# Reshaping a minibinder against a bacterial SDR family oxidoreductase

The target was an SDR family oxidoreductase from bacteria.

Target sequence: MDILVNNAGVNIRKPIEEFDEASWDLVQDTNLKAPFLCSRAVARPMKEQQYGRVINLSSMLGLVALPERSAYCSSKGGVIQLTKVLALEWAPYNINVNALCPGPFATELNTVVMNNPQANQLFLNHIALGRWGRPEELGPVIIFLASEASSFMTGAALVVDGGWTAE

Starting binder sequence: SLLDKAKKVLKALKDDGISDVEIEKDEDGNLVKVFFKAKNLQVEIIGARKADGTTVIVPNVFPADENDPDQDKKLLKAIEKAVKILN

Co-folded model of the target and the binder:
Amino acid sequence: MDILVNNAGVNIRKPIEEFDEASWDLVQDTNLKAPFLCSRAVARPMKEQQYGRVINLSSMLGLVALPERSAYCSSKGGVIQLTKVLALEWAPYNINVNALCPGPFATELNTVVMNNPQANQLFLNHIALGRWGRPEELGPVIIFLASEASSFMTGAALVVDGGWTAE
Amino acid sequence: SLLDKAKKVLKALKDDGISDVEIEKDEDGNLVKVFFKAKNLQVEIIGARKADGTTVIVPNVFPADENDPDQDKKLLKAIEKAVKILN
């Protein structure tokens, strides 16, 4: 096992007082527990071979927040901290562990926001580049994190968000 | 082989009571997909071997059409087991 890409994500939006425990657990189990379980599954093989690359899909919402996303933001923040811990534990074994933190990309998950003119404009106002990211702009970043080009990079949260979190 | 490991995943998941497990492979045998789902979650585990011998595993977890929290716990356990076997 050389490369693990933890690509899990679900979002449920509710004000905190309306958040049922089942919805909360679904978000946490998907976004945070699944990367933990998969990382645990590869730990011994990667340590034995003295090589690994682990890429955890977090979000810009692991670094900053939006209302009604308490479960999502906390789960994605947890992924960033999990990434740091594993990077420190696994560095002696030549295993790099990094998080990718995408901002607003033009994906199927965001079609509701993109198709609502008011919501779309609010998002565009926060994106310094003035546009949604294109899904093909993420693939090369994942390849970079999986390659020797990032060999000195571990425990990082690499942000690709059109400048959203810069301000 | 990658297919032999995928068949072991199929057996292990069926033994754990996960009945809707499907396996797909490419024509060259360098890529295998293991699909299973419950009411709340869909899981796709991609195992790939590149030409240079590099191995990649991509567990994709995303929402299903229905919600059942008890099935989600079974899927999470199944993900870890499947990744161990494919490794």

All structures and binding outcomes described here were computed, and none was tested by experiment.

## The binder's fourth strand and second helix

Round 1 made the replacement Val58Thr in the binder's fourth strand. In this variant, predicted binding was about as strong as in the reference, meaning the best design so far, here the starting one. Threonine kept valine's branched shape while adding a hydroxyl, but neither design could be placed reliably on the target. Val58 stayed.

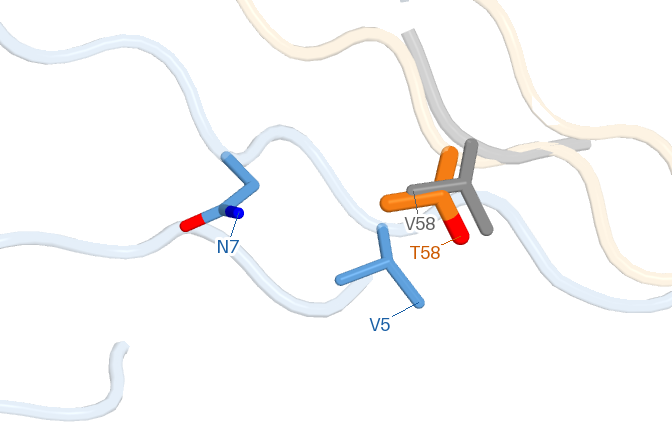
Val58Thr near target Val5 and Asn7, with the old side chain in gray, the new one in orange and target residues in blue. Only one of the repeated predictions is pictured each time, with dashes for its possible hydrogen bonds; some don't hold up in repeat predictions, and the text doesn't count them.

Round 2 tried Pro59Asn, next along the strand. Benchmarked against the reference, the variant ranked lower for predicted binding. Asparagine offered a backbone NH that proline lacks, along with a polar side chain, but the binding arrangement remained uncertain and no contact explained the loss.

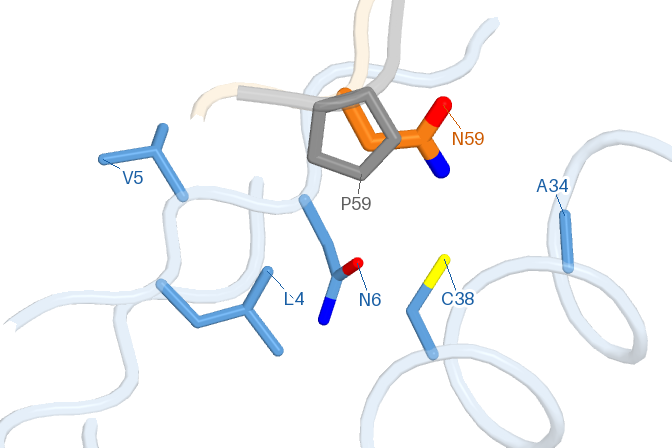
Pro59Asn with target Leu4, Asn6, Ala34 and Cys38.

Round 3 moved to the second helix with Glu80His. Put simply, the binder was predicted to stick less tightly. The replacement removed a negative charge, which may have mattered, although neither model was dependable enough to identify a partner for it.

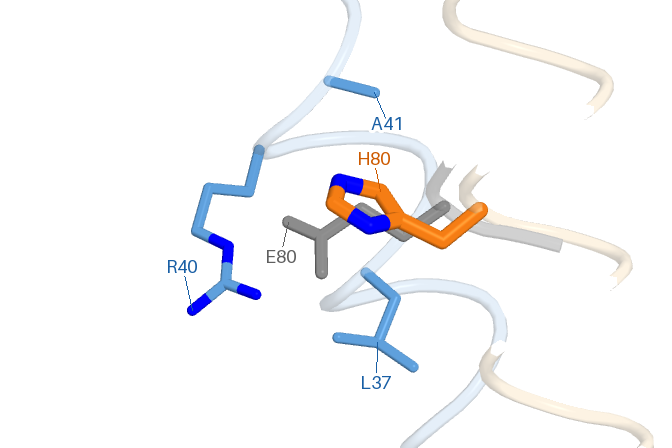
Glu80His with target Leu37, Arg40 and Ala41.

Round 4 combined Gly53Tyr and Val58Met in the fourth strand with Glu80Leu in the helix. In silico, the set was expected to lower affinity. The added hydrophobic surface produced no well-defined complex, and the effects of the three replacements could not be separated.

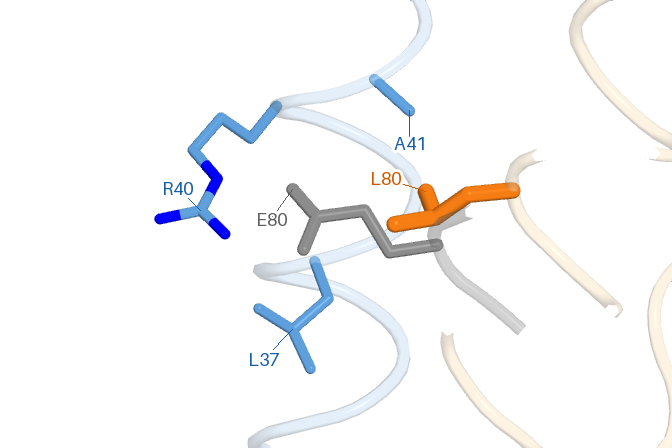
Glu80Leu with target Leu37, Arg40 and Ala41.

Round 5 brought together Val61Gly and Phe62Gln in the strand and Asn67Phe in a loop. Assessed against the target, the variant showed a predicted loss in affinity. Glycine tends to destabilize strands, which offered one possible cause, but there were no trustworthy contacts to check this against.

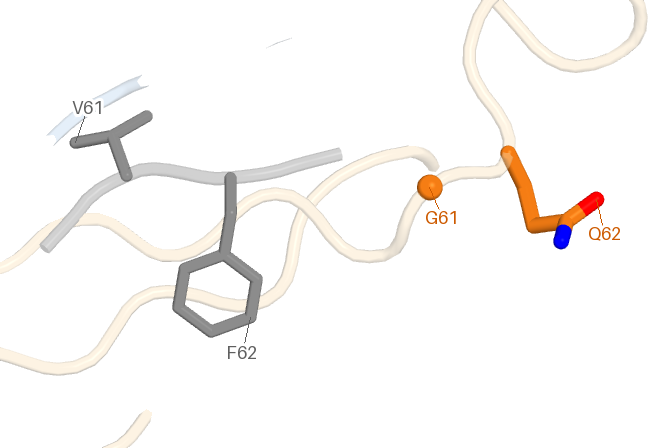
Val61Gly and Phe62Gln, with the old binder laid onto the new pose and no target residue near enough to draw.

Round 6 tested Thr54Asn, early in the fourth strand. In this variant, the modelled association was weaker than in the reference. Asparagine generally suits strands less well than threonine, though with the binder's placement unresolved, that explanation remained a guess.

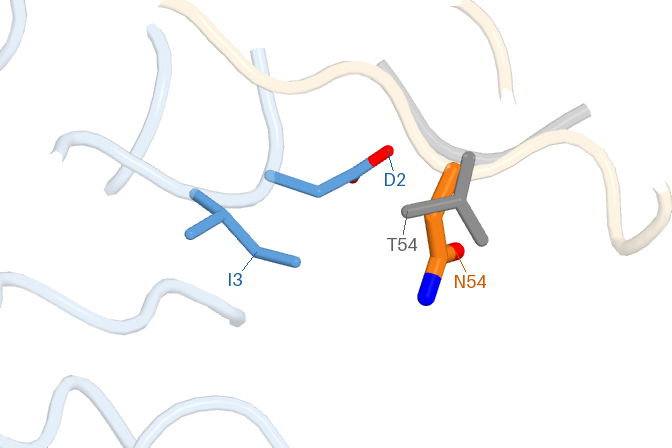
Thr54Asn with target Asp2 and Ile3.

Round 7 joined Leu31Gly in the second strand to Thr55Pro and Ile57Val in the fourth. Compared with the reference, the variant ranked lower for predicted binding. Again no clear complex emerged. Glycine and proline can both disturb a sheet, so the binder's own fold may have suffered.

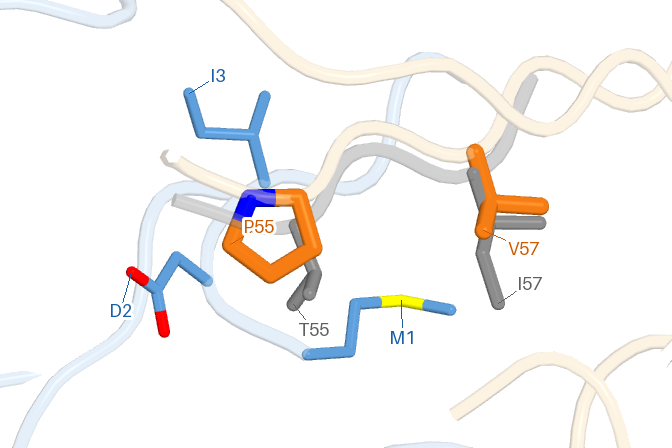
Thr55Pro and Ile57Val with target Met1, Asp2 and Ile3.

Round 8 tried Val56Met in the fourth strand. Put simply, the binder was expected to stick about as well as before. The longer, more flexible side chain did not settle where the binder sat, and the starting design remained the reference.

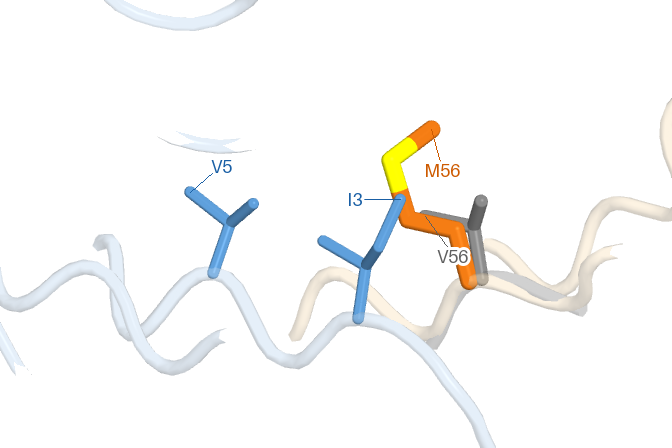
Val56Met with target Ile3 and Val5.

Round 9 made the replacement Val61Ile in the same strand. In silico, it was predicted to raise affinity, and the variant became the reference. The binder now had a well-defined position, in which Ile61 hydrogen-bonded backbone to backbone with target Asn7 and rested against target Ala8 and Thr30. Its extra carbon plausibly improved the fit between the target's strand and neighboring helix, helping the binder's fourth strand pair with that target strand.

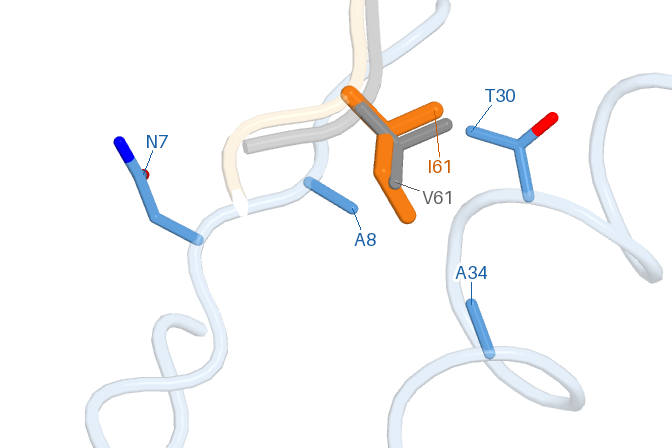
Val61Ile with target Asn7, Ala8, Thr30 and Ala34.

## The target's N-terminal strand and neighboring helix

Round 10 combined Val58Asn in the binder's strand with Leu76Gln and Glu80Tyr in its helix. Evaluated against the target, the variant showed a large predicted loss in affinity. In the reference, Val58 lay against target Val5, Leu76 against target Asp29 and Ala34, and Glu80 against target Leu37 while forming a salt bridge with target Arg40. The variant could no longer be placed reliably. Making hydrophobic positions polar and removing the charge probably undermined these contacts, though no single replacement could be blamed.

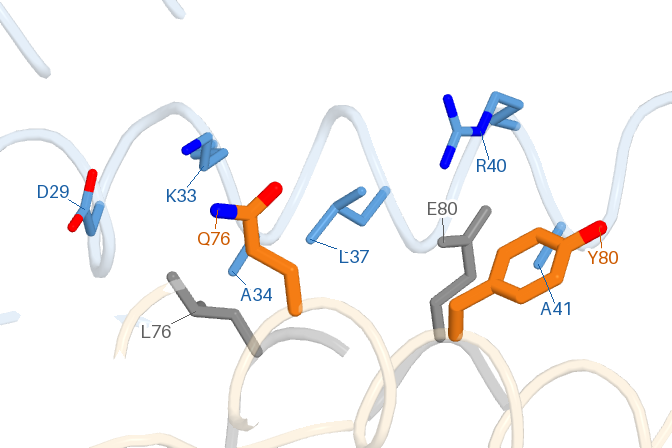
Leu76Gln and Glu80Tyr with target Asp29, Ala34, Leu37 and Arg40.

Round 11 tested Ile61Gln alone. In this variant, computed binding was far weaker than in the reference. The defined arrangement, with Ile61 meeting target Asn7, Ala8 and Thr30, gave way to an uncertain one. Glutamine could in principle make the same backbone hydrogen bond, so the result suggested that the pairing depended on a well-fitting hydrophobic side chain here.

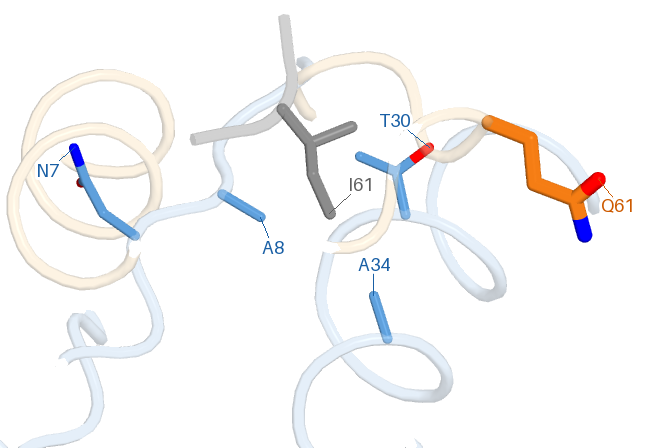
Ile61Gln, with the variant laid onto the earlier design's pose, beside target Asn7, Ala8, Thr30 and Ala34.

Round 12 introduced Asn40Leu in a binder loop, with Thr54Lys and Thr55Lys in the fourth strand. Benchmarked against the reference, the variant ranked lower for predicted binding. Previously, Asn40 had touched target Leu26, Thr54 had leaned on target Asp2 and Ile3, and Thr55 had hydrogen-bonded with those same residues. Afterward, no reliable placement remained. Lysines might seem natural partners for target Asp2, but threonine's short hydroxyl-bearing side chain and preference for strands may have been worth more. The loop replacement could also have contributed.

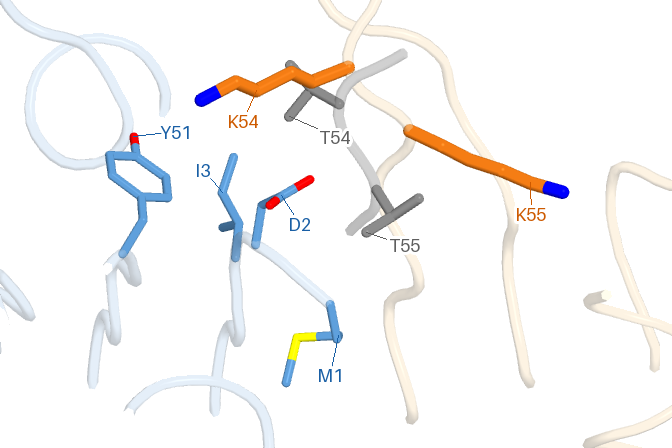
Thr55Lys and Thr54Lys, with the variant laid onto the earlier design's pose, beside target Met1, Asp2, Ile3 and Tyr51.

## The edges of the interface

Round 13 combined Asp26Ser in a binder loop, Phe62Ser in the fourth strand and Asn87Ala at the C-terminus. Put simply, the binder was predicted to stick more tightly, and all three replacements entered the reference. Binder position 26 had no lasting contact before or after. Ser62 grazed target Gly9, whereas phenylalanine had found no consistent partner. Ala87 kept asparagine's contact with target Met1 but lost target Pro45. Elsewhere, binder Val83 gained contact with target Cys38, while binder Lys84 parted from target Ala41. The helix may have settled differently, but these mixed changes did not clearly explain the gain.

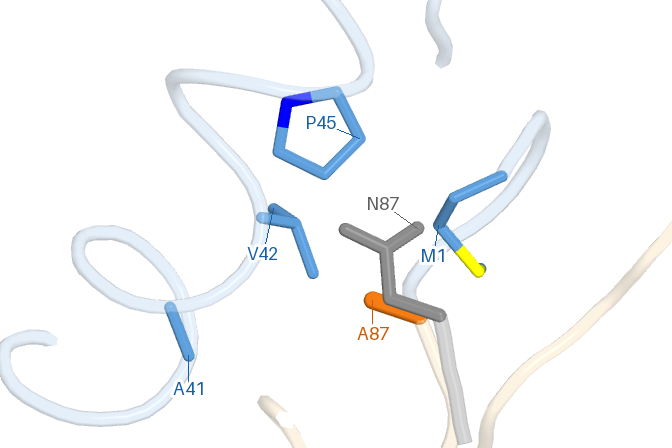
Asn87Ala with target Met1, Ala41, Val42 and Pro45.

Round 14 made the replacement Asp70Gly in the loop before the second helix. In silico, it was expected to raise affinity greatly, and it was carried forward. Asp70 had made no persistent contact, and Gly70 only brushed target Ala22 and Leu26, too little to explain so large an effect. Glycine may have let the loop bend more comfortably, or losing the charge may have eased repulsion from target Asp25 and Asp29.

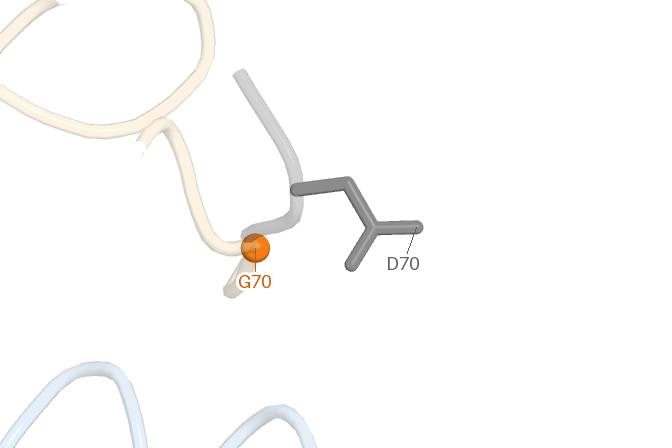
Asp70Gly, with the old binder laid onto the new pose and no target residue near enough to draw.

## The paired strands and their surroundings

Round 15 put Val56Ile and Ile57Arg in the binder's strand and Glu80Ala in its helix. Assessed against the target, the variant showed a large predicted loss in affinity. Ile56 still met target Ile3. Arg57 kept the backbone hydrogen bonds to target Ile3 and Val5 and the contact with target Met1, but lost target Leu4. Ala80 retained target Leu37 without the salt bridge to target Arg40. Binder Pro59 and Val83 also parted from target Asn6 and Ala41, respectively. Backbone pairing thus seemed insufficient by itself. A charge at a hydrophobic site and the missing salt bridge were both plausible causes.

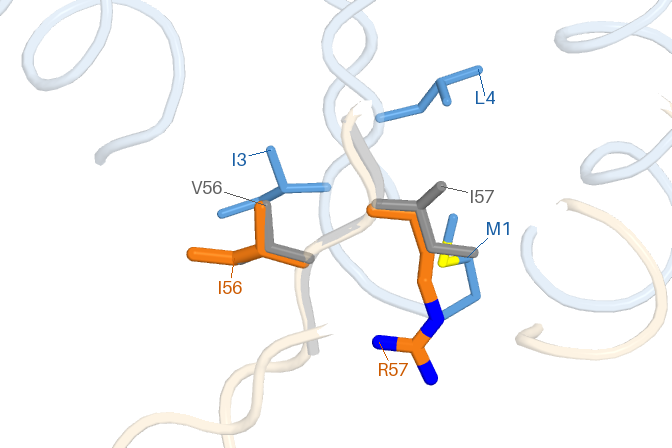
Ile57Arg and Val56Ile with target Met1, Ile3 and Leu4.

Round 16 tried Pro69Val in the loop before the second helix. In this variant, predicted binding was about as strong as in the reference. Proline had rested against target Ser23, while valine made no regular contact, suggesting that this peripheral touch contributed little. The reference kept Pro69.

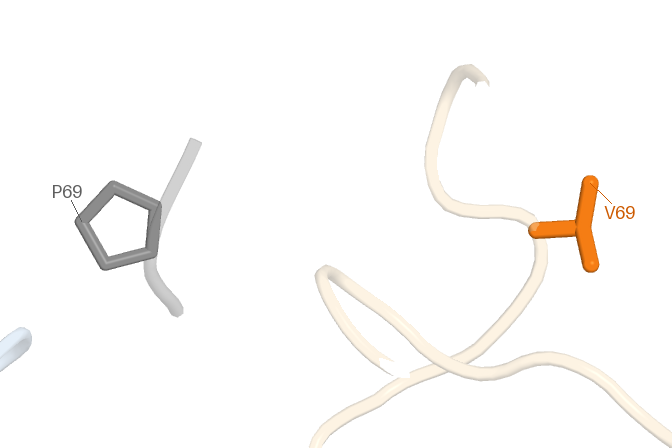
Pro69Val, with the old binder laid onto the new pose and no target residue near enough to draw.

Round 17 combined Asn40Ala in a binder loop, Pro59Met in the strand and Ile79Val in the helix. Benchmarked against the reference, the variant ranked higher for predicted binding and took its place. Ala40 still lay against target Leu26, and Val79, like isoleucine, only skimmed target Cys38.

The contacts changed most at binder position 59. Methionine kept the backbone hydrogen bond to target Asn7 and the contacts with target Asn6 and Cys38. It gave up target Leu4, reached target Ala8, Ala34 and Pro35, and added a backbone hydrogen bond to target Val5, presumably through the NH that proline lacks. Asparagine had offered that NH too, yet fared worse in the starting design, so hydrophobic reach may also have been needed. Pro59Met was never tested alone, and the gain belonged to the set.

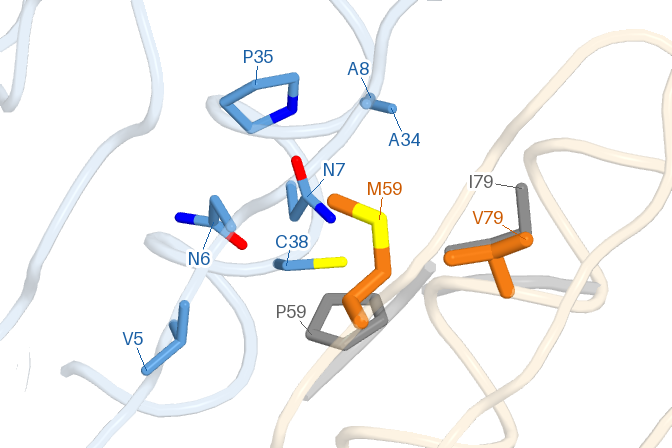
Pro59Met and Ile79Val with target Val5, Asn7, Ala8, Ala34, Pro35 and Cys38.

## The whole interface

The best design came from round 17 and ranked far above the start for predicted binding. It carried Asp26Ser, Asn40Ala, Pro59Met, Val61Ile, Phe62Ser, Asp70Gly, Ile79Val and Asn87Ala.

Final binder sequence: SLLDKAKKVLKALKDDGISDVEIEKSEDGNLVKVFFKAKALQVEIIGARKADGTTVIVMNISPADENDPGQDKKLLKAVEKAVKILA

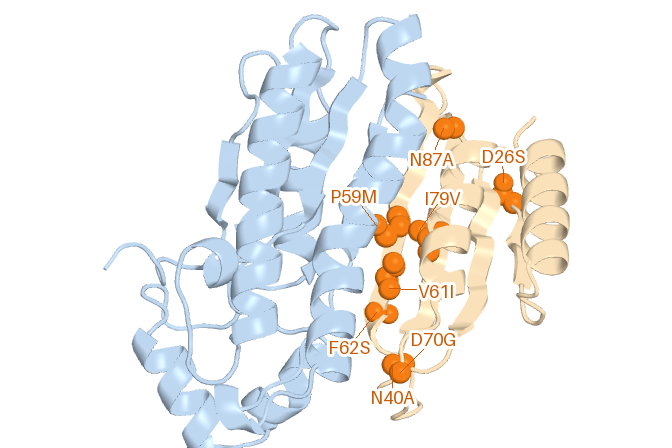
The final complex, with the target in pale blue, the binder in pale orange and side chains that differ from the start as orange spheres.

The predictions favored a binder strand paired with the target's N-terminal strand, through backbone hydrogen bonds from binder positions 55, 57, 59 and 61. The preferred design had threonines at 54 and 55 beside target Asp2, followed by hydrophobic side chains: Val56 and Val58 on target Ile3 and Val5, Ile57 on target Met1 and Leu4, and Met59 and Ile61 spanning the target's strand and helical surface. Of these, isoleucine at 61 had the most direct support.

Along that helical surface, the models favored hydrophobic contacts from binder Leu41, Leu76 and Val83, and a glutamate at binder position 80 facing target Arg40. In the loop, they strongly preferred glycine to aspartate at binder position 70.

The predictions argued against glutamine at binder position 61, asparagine at 54 or 59, and giving up Glu80, since every variant lacking it ranked lower. Less directly, through combined replacements, they also disfavored positive charges at 54, 55 and 57, a polar residue at 76, and strand-disrupting choices such as proline at 55 or glycine at 61.